Researcher: The target is a type II toxin-antitoxin system VapC family toxin from Fibrobacter sp., and the binder is a nanobody. Residues are numbered sequentially along each chain.
Target sequence: MATESSQKLKVYAETTFFSYLTGRLTTDRLVTYRQMLTRSWWTNVAPLCEVFVSQHVIAEAKDGDSEQADKRLSSIAGVSELDGFKPEVIELARKLIDGFAVPKTEGADALHIATAAYYGMDVLLTWNCKHMANPFTLPKTKKILEAAGFACPNVTTPERFMEDQENE
Starting binder sequence: QVQLVESGGGLVQAGGTLKLSCAASGSFSRILFMAWYRQAPGKQRELVASINSNRLALYADSVKGRFTISKDNAENTLYLRMNSLKPEDTAVYYCKAFVSSGGVVAEYWGQGTQVTVSS

A model of the two together, with the target as the first chain:
């Protein structure tokens, strides 16, 4: 396989990525597993990509315990920021909710997807499998985005990004 | 419990070609991804290329178009073909693997192989 590209992969990293990147040590094996995968992606993949966030990521990163919020914000420092408040992004998020790809109570999730799609991101990287990286809703998300004229990013987790399905 | 052994380094003139190999052995369920790093004298170790399980290859800007990462899953061997070598490619090249075994993940490094590119 030959990879020939002068353009780096564009990755929108959503808030849960940074939560696992900087989260406190825990005895929960699933949380620890996700933390290790997230740190590995950050160390071994991110330097070869263009990584982006938006105001929506930053706003969510400020929430909760102040010490943990500071750690998340520190890890975001220096990451390129997309304007997630453009009217076109807000309208696209509304279409995702109106089309039932994202529940109306989850406006922030819709904004992440809309921001990534509007700016032509290759990947939306998230641990939110309930409302974003959800195989049961992603076909609907893709349909709505394409009807609005946007390609759907690969909405995935660090684990799925790394997994070998060598067709194998 | 996983060992990574690099080979294929050496001395080469500028413009030359080398192919590095990294053989993985030991007890593991699955290699999630592999990468090449390098460290020039007096500098920090830097990521050169990575390849995930689906053979998506990513490269540092300084090596794009000249280096090709690949892996042979049957042999659990990672390769780095380096063409059009420049003196600034001189470094110790390290193989890294991120592996899963029984729901536990770990990172492993090889010992490194020296690449020297003379002008």
């Amino acid at each position: 396989m030959a990879t020939e590209s002068s353009q780096k992969l564009k990755v929108y990293a959503e808030t849960t990525f940074f939560s696992y990147l900087t989260g406190r040590l825990t005895t929960d094996r699933l949380v620890t597993y996700r933390q290790m995968l997230t740190r590995s992606w950050w160390t071994n993949v991110a330097p070869l990509c263009e990584v982006f966030v938006s105001q929506h990521v930053i706003a969510e990163a400020k929430d909760g315990d102040s010490e943990q919020a500071d750690k998340r914000l520190s890890s975001i420092a220096g990451v390129s920021e997309l304007d997630g408040f453009k009217p076109e992004v807000i309208e696209l998020a509304r279409k995702l909710i109106d089309g039932f790809a994202v529940p109306k109570t989850e406006g922030a999730d819709a904004l992440h997807i809309a921001t990534a799609a509007y700016y032509g991101m290759d990947v939306l990287l998230t641990w939110n499998c309930k409302h974003m990286a959800n195989p049961f809703t992603l076909p609907k998300t893709k349909k709505i985005l394409e009807a609005a004229g946007f390609a759907c990013p690969n909405v995935t987790t660090p684990e799925r990004f790394m997994e070998d399905q060598e067709n194998e | 419990q996983v060992q990574l052994v690099e080979s294929g380094g050496g001395l080469v003139q500028a413009g030359g070609t080398l192919k590095l190999s990294c053989a993985a052995s030991g007890s593991f369920s699955r290699i999630l991804f592999m990468a090449w790093y390098r460290q020039a004298p007096g500098k920090q170790r830097e990521l050169v290329a990575s390849i995930n399980s689906n053979r998506l290859a990513l490269y540092a800007d300084s090596v794009k178009g000249r280096f090709t990462i690949s892996k042979d899953n049957a042999e659990n061997t990672l390769y780095l073909r380096m063409n059009s070598l420049k003196p600034e490619d001189t470094a110790v090249y390290y193989c890294k693997a991120f592996v899963s075994s029984g729901g536990v993940v770990a990172e492993y490094w090889g010992q490194g192989t020296q690449v020297t590119v003379s002008s």
Structures and binding outcomes alike are computed estimates of interface quality; no experiment stands behind them. The first mutation is Ser53→Tyr, in the binder's CDR2. Is it likely to reinforce the interaction with the target?

Modeller: No, the interaction is predicted to be undermined, so the starting design remains the current lead. There, binder Ser53 rests against target Glu163 and Asp164 and hydrogen-bonds to the backbone of Asp164. With Tyr53 the model finds no placement it can trust. Tyrosine is much larger than serine, so crowding is a plausible reason, though only an inference.

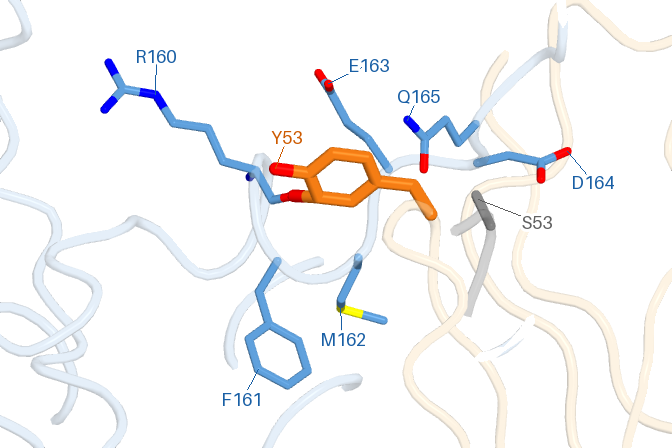
Close-up of binder Ser53→Tyr near target Glu163 and Asp164, with the old side chain gray, the new one orange and the target's residues blue. Each close-up shows one of several predicted models, with close polar atoms joined by dashes; the text follows the consensus of the predictions, so the two can differ.

Researcher: The next candidate pairs Ser50→Lys in CDR2 with Glu107→Leu in CDR3. Does the pair strengthen how the binder holds onto the target?

Modeller: No, predicted binding gets weaker, and the current lead stays. Its contacts here are slight: binder Ser50 grazes target Asn44 and Leu48, and binder Glu107 grazes target Ser40 and Asn44. The candidate has no reliable pose. Losing such light touches doesn't explain the result, and the pair can't show which mutation is responsible.

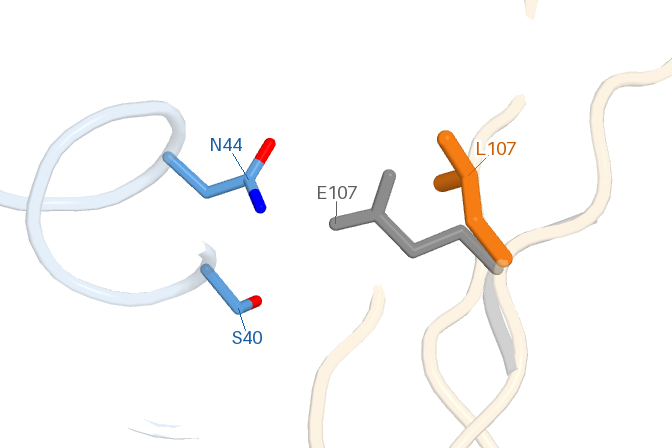
Close-up of binder Glu107→Leu beside target Ser40 and Asn44, with the variant laid onto the earlier design's pose.

Researcher: Now Val105→Leu, in CDR3. Is this candidate a stronger binder than the current lead?

Modeller: Yes, it is predicted to be stronger, and it becomes the current lead. Binder Val105 sits against target Tyr33 and Met36; Leu105 keeps both and adds target Leu37. The longer side chain probably covers more of this hydrophobic patch. The modelled gain comes despite the loss of a salt bridge between binder Lys71 and target Asp164.

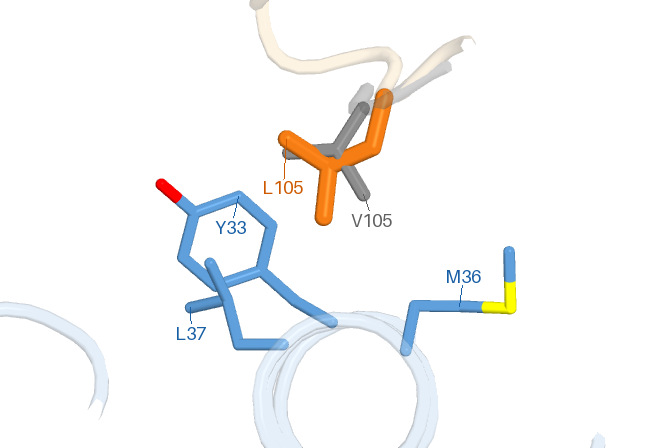
Close-up of binder Val105→Leu beside target Tyr33, Met36 and Leu37.

Researcher: Two CDR2 mutations come next, Arg55→Leu with Leu58→Tyr. Would you keep the candidate or drop it?

Modeller: Drop it; predicted binding suffers badly. In the current lead, binder Arg55 has no lasting contact with the target, while binder Leu58 nestles against target Leu9 and Leu48. The candidate's pose is too uncertain to read new contacts from. Tyrosine's bulk and hydroxyl may suit that greasy spot less well than leucine, but the two mutations are not separated here.

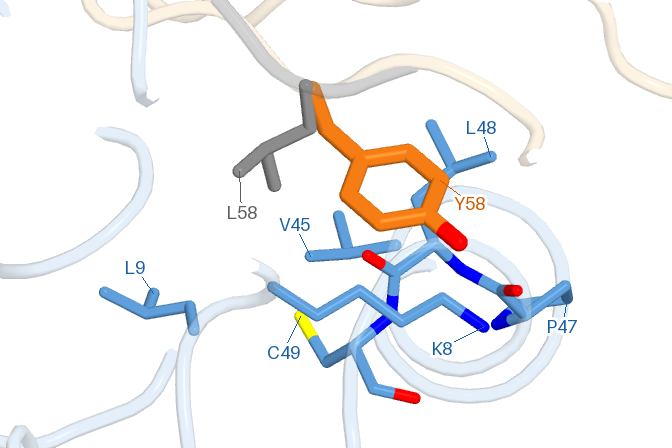
Close-up of binder Leu58→Tyr near target Leu9 and Leu48, with the variant laid onto the earlier design's pose.

Researcher: Back in CDR3, what is the likely effect of Phe98→His together with Gly103→Leu?

Modeller: Likely a gain in binding, so this candidate becomes the current lead. Binder Phe98 lies on target Leu37, Ser40 and Met162; His98 gives up the two hydrophobic neighbours but hydrogen-bonds to target Ser40. Binder Gly103 only brushes target Tyr33, whereas Leu103 covers target Arg29, Leu30 and Tyr33. Elsewhere, binder Arg30 gains a salt bridge with target Glu159 and binder Ser100 a hydrogen bond to target Tyr33, while binder Glu107 loses one to target Asn44. The added leucine surface probably helps, but the pair alone can't divide the credit.

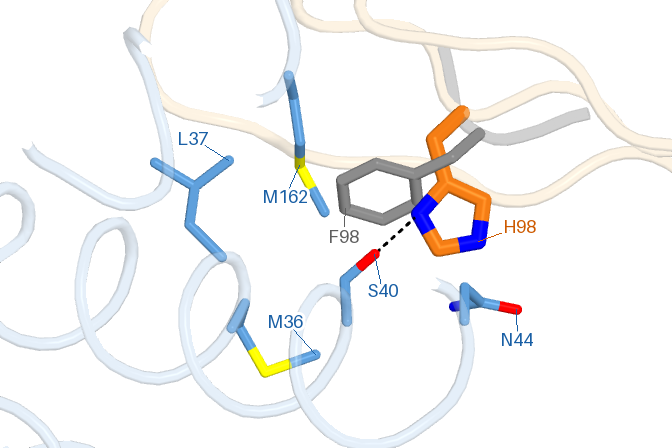
Close-up of binder Phe98→His near target Leu37, Ser40 and Met162.

Researcher: True or false: reversing half of that pair, Leu103→Gly, strengthens binding to the target?

Modeller: False; binding is predicted to get much weaker, and Leu103 stays in the current lead. Glycine has no side chain to cover target Arg29, Leu30 and Tyr33, and the model no longer settles on a dependable pose. That isolates Leu103 as important when His98 is present. It says nothing about what His98 does by itself.

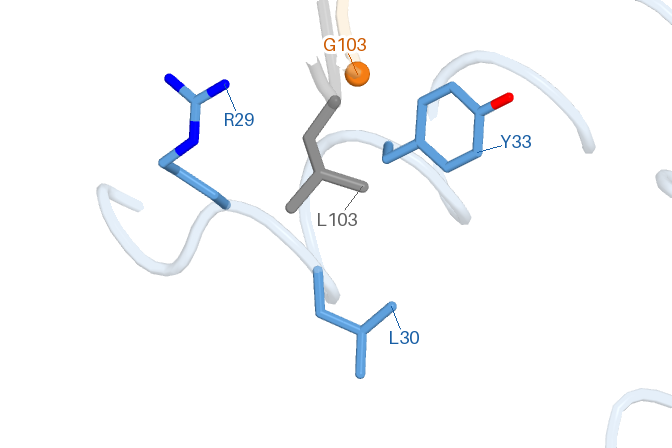
Close-up of binder Leu103→Gly near target Arg29, Leu30 and Tyr33.

Researcher: Next door, is the interaction likely to be reinforced by Val104→Glu?

Modeller: No, it is likely left as is, and the current lead keeps Val104. Binder Val104 makes only light contact with target Arg29 and Tyr33. Glu104 forms a salt bridge with target Arg29, as opposite charges can, but the hydrogen bond from binder Ser100 to target Tyr33 disappears. One modelled contact may simply offset the other.

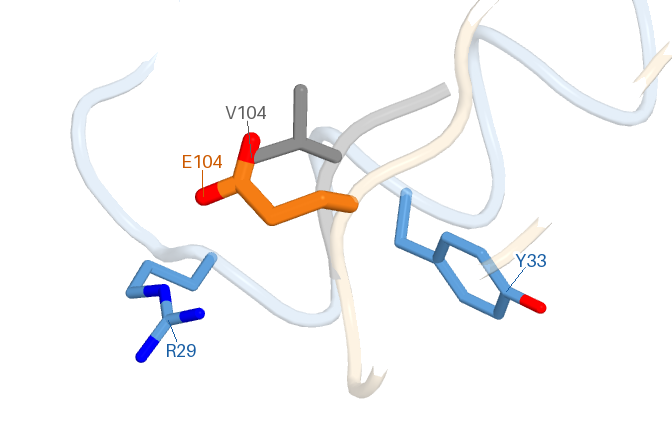
Close-up of binder Val104→Glu near target Arg29 and Tyr33.

Researcher: In CDR2, does Asn52→Phe strengthen how the binder holds onto the target?

Modeller: Yes, predicted binding strengthens by a large margin, and this is the new current lead. Binder Asn52 hydrogen-bonds to the backbone of target Phe161 and touches target Met162. Phe52 trades that hydrogen bond for packing against target Val45, Phe161 and Met162. Its neighbours also gain: binder Ser50 hydrogen-bonds to the backbone of target Asn44, and binder Asn54 to the backbones of target Phe161 and Met162. A large aromatic side chain plausibly suits this hydrophobic cluster.

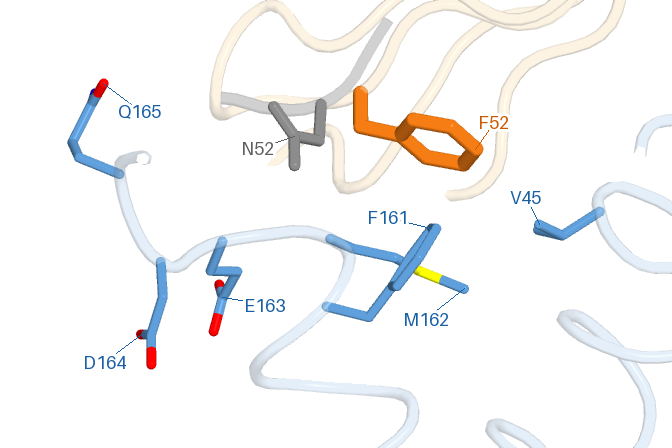
Close-up of binder Asn52→Phe near target Val45, Phe161 and Met162.

Researcher: Leu32→Phe puts another aromatic in CDR1. Is it a stronger binder than the current lead?

Modeller: No, it is predicted to be far weaker, so Leu32 stays. Binder Leu32 packs against target Met162 and Glu163. Phe32 keeps those and adds target Leu37, Glu159 and a backbone hydrogen bond with Asp164, so its own contacts don't account for the drop. Nearby, though, binder Ser53 loses hydrogen bonds to the backbone of target Met162, and binder Asn54 loses one to that of target Phe161. The larger ring may disturb CDR2's fit.

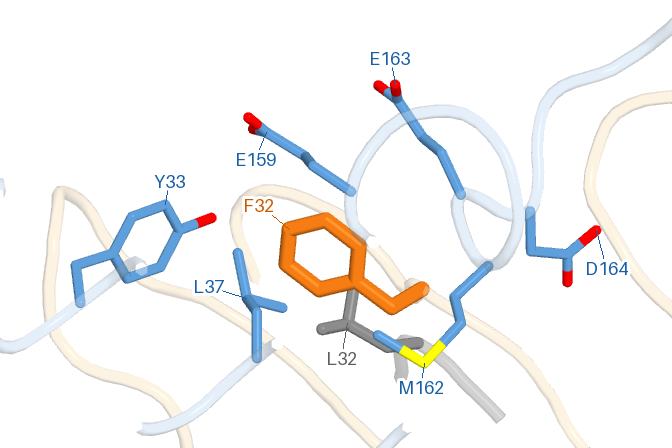
Close-up of binder Leu32→Phe near target Leu37, Glu159, Met162, Glu163 and Asp164.

Researcher: At the same position, would you keep Leu32→Glu or drop it?

Modeller: Drop it; predicted binding suffers heavily. The current lead's Leu32 sits by target Met162 and Glu163, and Glu32 leaves the model without a convincing pose. A negative charge beside the target's own glutamate is likely unfavourable, and it also replaces a hydrophobic side chain next to the methionine.

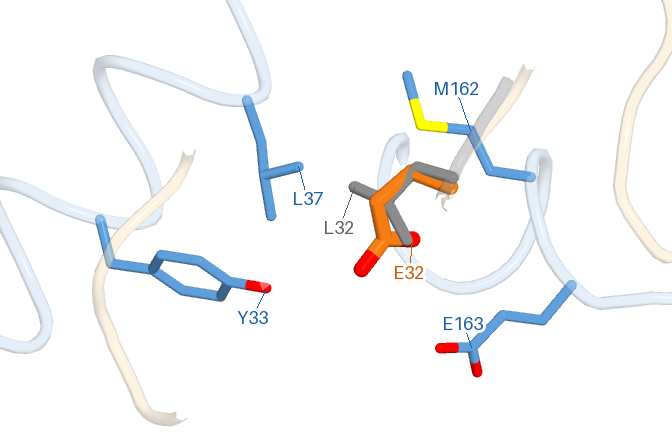
Close-up of binder Leu32→Glu near target Met162 and Glu163.

Researcher: What is the likely effect of combining Ser50→Asp in CDR2 with Val104→Phe in CDR3?

Modeller: Likely a large loss in binding, so the current lead stands. In it, binder Ser50 hydrogen-bonds to the backbone of target Asn44, while binder Val104 only skims target Tyr33. The candidate yields no pose worth interpreting. Losing the Ser50 hydrogen bond could contribute, but the mutations came together and neither can be blamed.

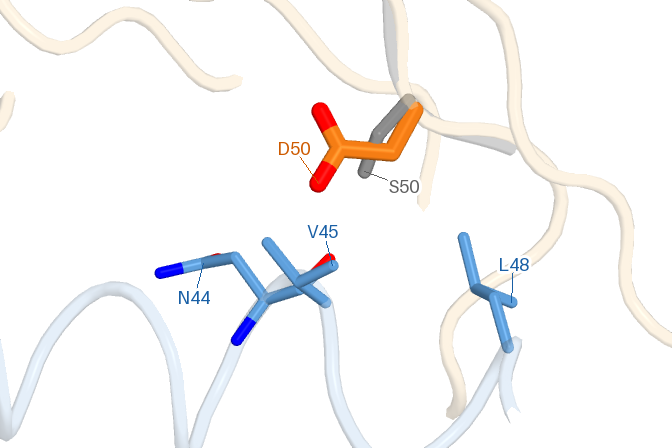
Close-up of binder Ser50→Asp near target Asn44, with the variant laid onto the earlier design's pose.

Researcher: Leu32→Arg offers the opposite charge at position 32. True or false: it strengthens binding to the target?

Modeller: False; binding is predicted to get weaker, and Leu32 is retained. Arg32 does form salt bridges with target Glu159 and Glu163 and a hydrogen bond to target Tyr33. However, binder Arg30 loses its salt bridge with target Glu159, and binder Ser53 and Asn54 lose hydrogen bonds to the backbones of target Met162 and Phe161. The new charge pairs seem partly to replace existing contacts rather than add to them.

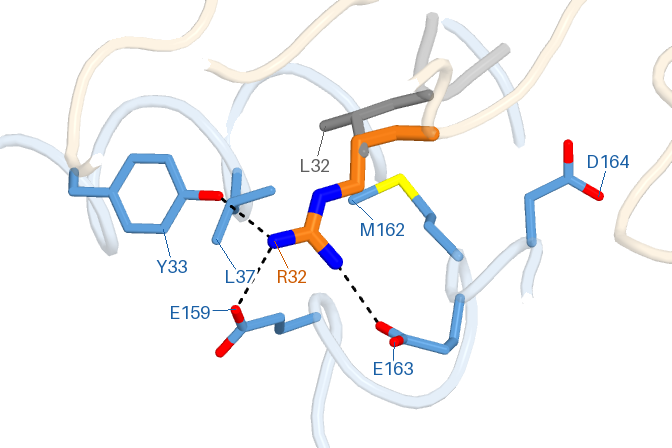
Close-up of binder Leu32→Arg near target Tyr33, Glu159, Met162 and Glu163.

Researcher: In CDR3, is the interaction likely to be reinforced by Ser100→Gly plus Leu103→Val?

Modeller: No, it is likely undermined, and severely; the current lead is unchanged. Binder Ser100 packs against target Tyr33 and hydrogen-bonds to it, while Gly100 has no lasting contact. Val103 still meets target Arg29 and Tyr33 but no longer reaches target Leu30. Binder Leu47 also loses target Pro47. Smaller side chains probably leave part of the surface uncovered, though the share of each mutation is unknown.

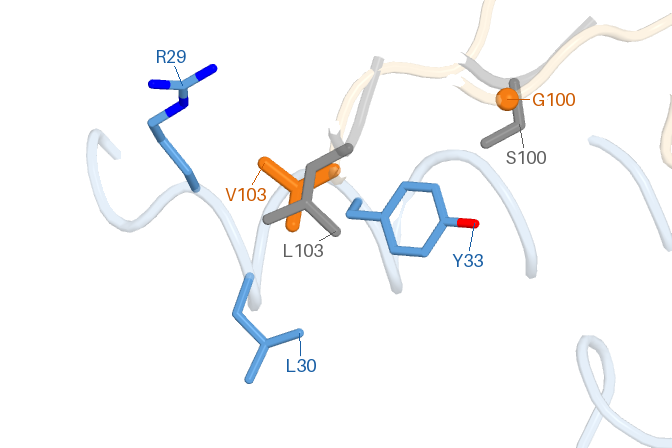
Close-up of binder Ser100→Gly and Leu103→Val near target Arg29, Leu30 and Tyr33.

Researcher: Does Leu58→Ser, in CDR2, strengthen how the binder holds onto the target?

Modeller: No, predicted binding gets much weaker, so Leu58 stays. In the current lead it lies against target Leu9, Leu48 and Phe161, all hydrophobic. Ser58 gives no trustworthy pose. Serine is small and polar, so it likely can't replace that packing.

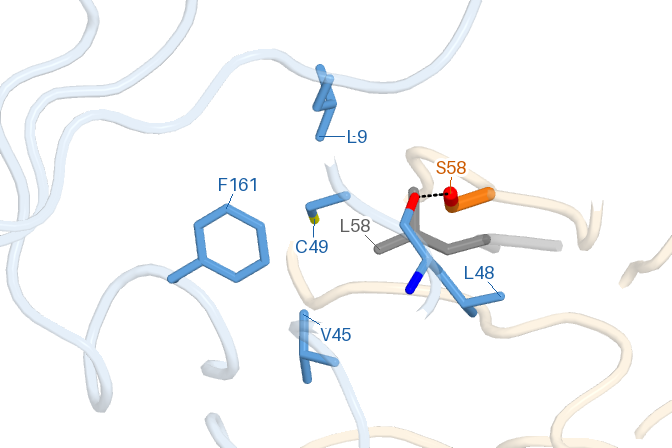
Close-up of binder Leu58→Ser near target Leu9, Leu48 and Phe161.

Researcher: Is the candidate with Phe33→Glu in CDR1 and Leu103→Ile in CDR3 a stronger binder than the current lead?

Modeller: No, it is predicted to be far weaker and is set aside. Binder Phe33 packs on target Asn44 and Met162, and binder Leu103 on target Arg29, Leu30 and Tyr33. Neither replacement has a pose that can be relied on. Putting a charge against the methionine looks the harsher change, but the pair doesn't prove it.

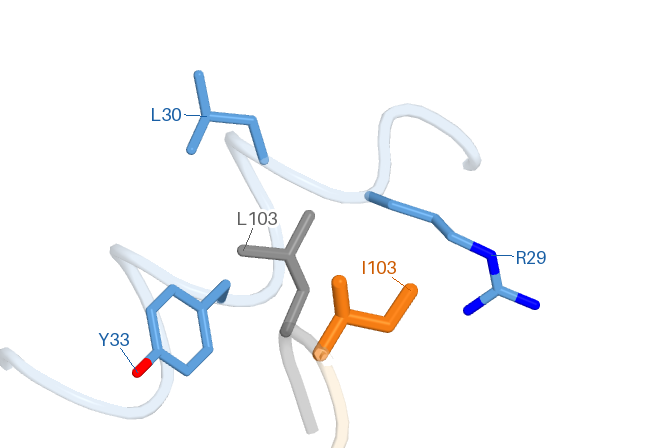
Close-up of binder Leu103→Ile near target Arg29, Leu30 and Tyr33, with the variant laid onto the earlier design's pose.

Researcher: Then Phe33→Leu alone: would you keep it or drop it?

Modeller: Keep it; binding is predicted to improve, and this becomes the current lead. Leu33 touches the same target residues as Phe33, Asn44 and Met162. The only listed gain is binder Arg30 packing against target Glu163, so the contacts explain little of the result. They do show that leucine can serve here without an aromatic ring.

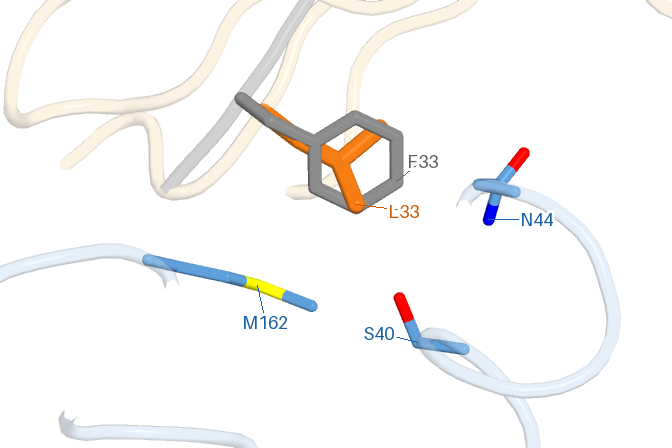
Close-up of binder Phe33→Leu near target Asn44 and Met162.

Researcher: What is the likely effect of Asn54→Tyr, in CDR2?

Modeller: Likely a loss in binding, so Asn54 stays. In the current lead it hydrogen-bonds to the backbones of target Phe161, Met162 and Asp164, and packs against Met162, Glu163 and Asp164. Tyr54 holds no lasting contact. Binder Ser53 also loses its backbone hydrogen bond with target Met162, and binder Leu58 its packing on target Leu9 and Phe161. Tyrosine's different size and shape probably can't reproduce asparagine's compact polar fit.

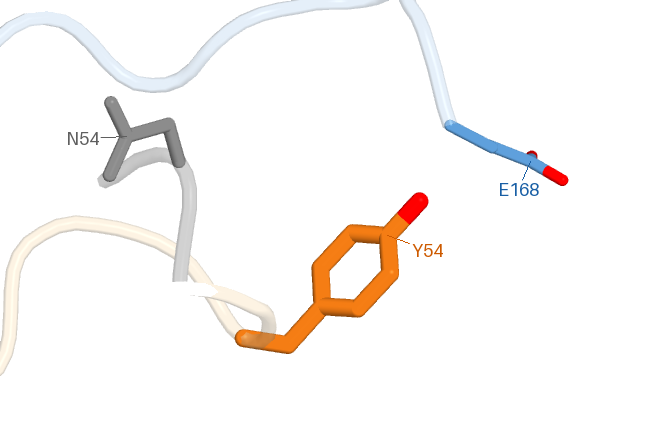
Close-up of binder Asn54→Tyr with target Glu168 drawn, the old binder laid onto the new pose.

Researcher: Which candidate finishes as the overall best?

Modeller: The one carrying Phe33→Leu, Asn52→Phe, Phe98→His, Gly103→Leu and Val105→Leu. It is predicted to bind far better than the starting design.
Final binder sequence: QVQLVESGGGLVQAGGTLKLSCAASGSFSRILLMAWYRQAPGKQRELVASIFSNRLALYADSVKGRFTISKDNAENTLYLRMNSLKPEDTAVYYCKAHVSSGLVLAEYWGQGTQVTVSS

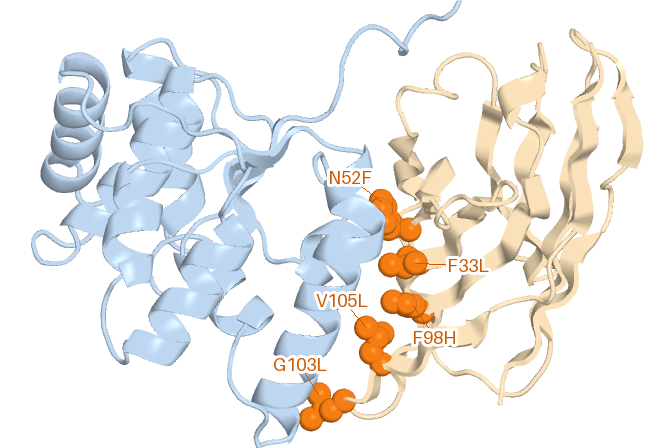
The whole final complex, with the target pale blue, the binder pale orange and the side chains that differ from the start shown as orange spheres.

Researcher: So what does this target want from a binder?

Modeller: The predictions favor hydrophobic side chains of the right size, framed by a few precise polar contacts. In CDR2, they favor phenylalanine at 52 against target Val45, Phe161 and Met162, and leucine at 58 against target Leu9, Leu48 and Phe161. Serine at 58 fails alone, and tyrosine fails in a pair. Asparagine at 54 should stay for its hydrogen bonds to the target backbone, and serine at 53 is favored over tyrosine.

In CDR1, leucine suits 32 better than phenylalanine, glutamate or arginine: neither extra contacts nor matching charge rescues that position. Leucine is also favored over phenylalanine at 33, though the contacts barely say why.

In CDR3, leucine at 103 covers target Arg29, Leu30 and Tyr33. Glycine there is clearly poor, while valine and isoleucine lose only in pairs, so their verdict is less certain. Leucine at 105 is favored over valine. Histidine at 98 arrived with Leu103, so its own value is unproven. Position 104 tolerates glutamate without benefit.

Avoid trimming the leucines that fill hydrophobic patches, placing negative charge near target Glu163, or giving up CDR2's backbone hydrogen bonds unless the replacement packs as well as Phe52 does.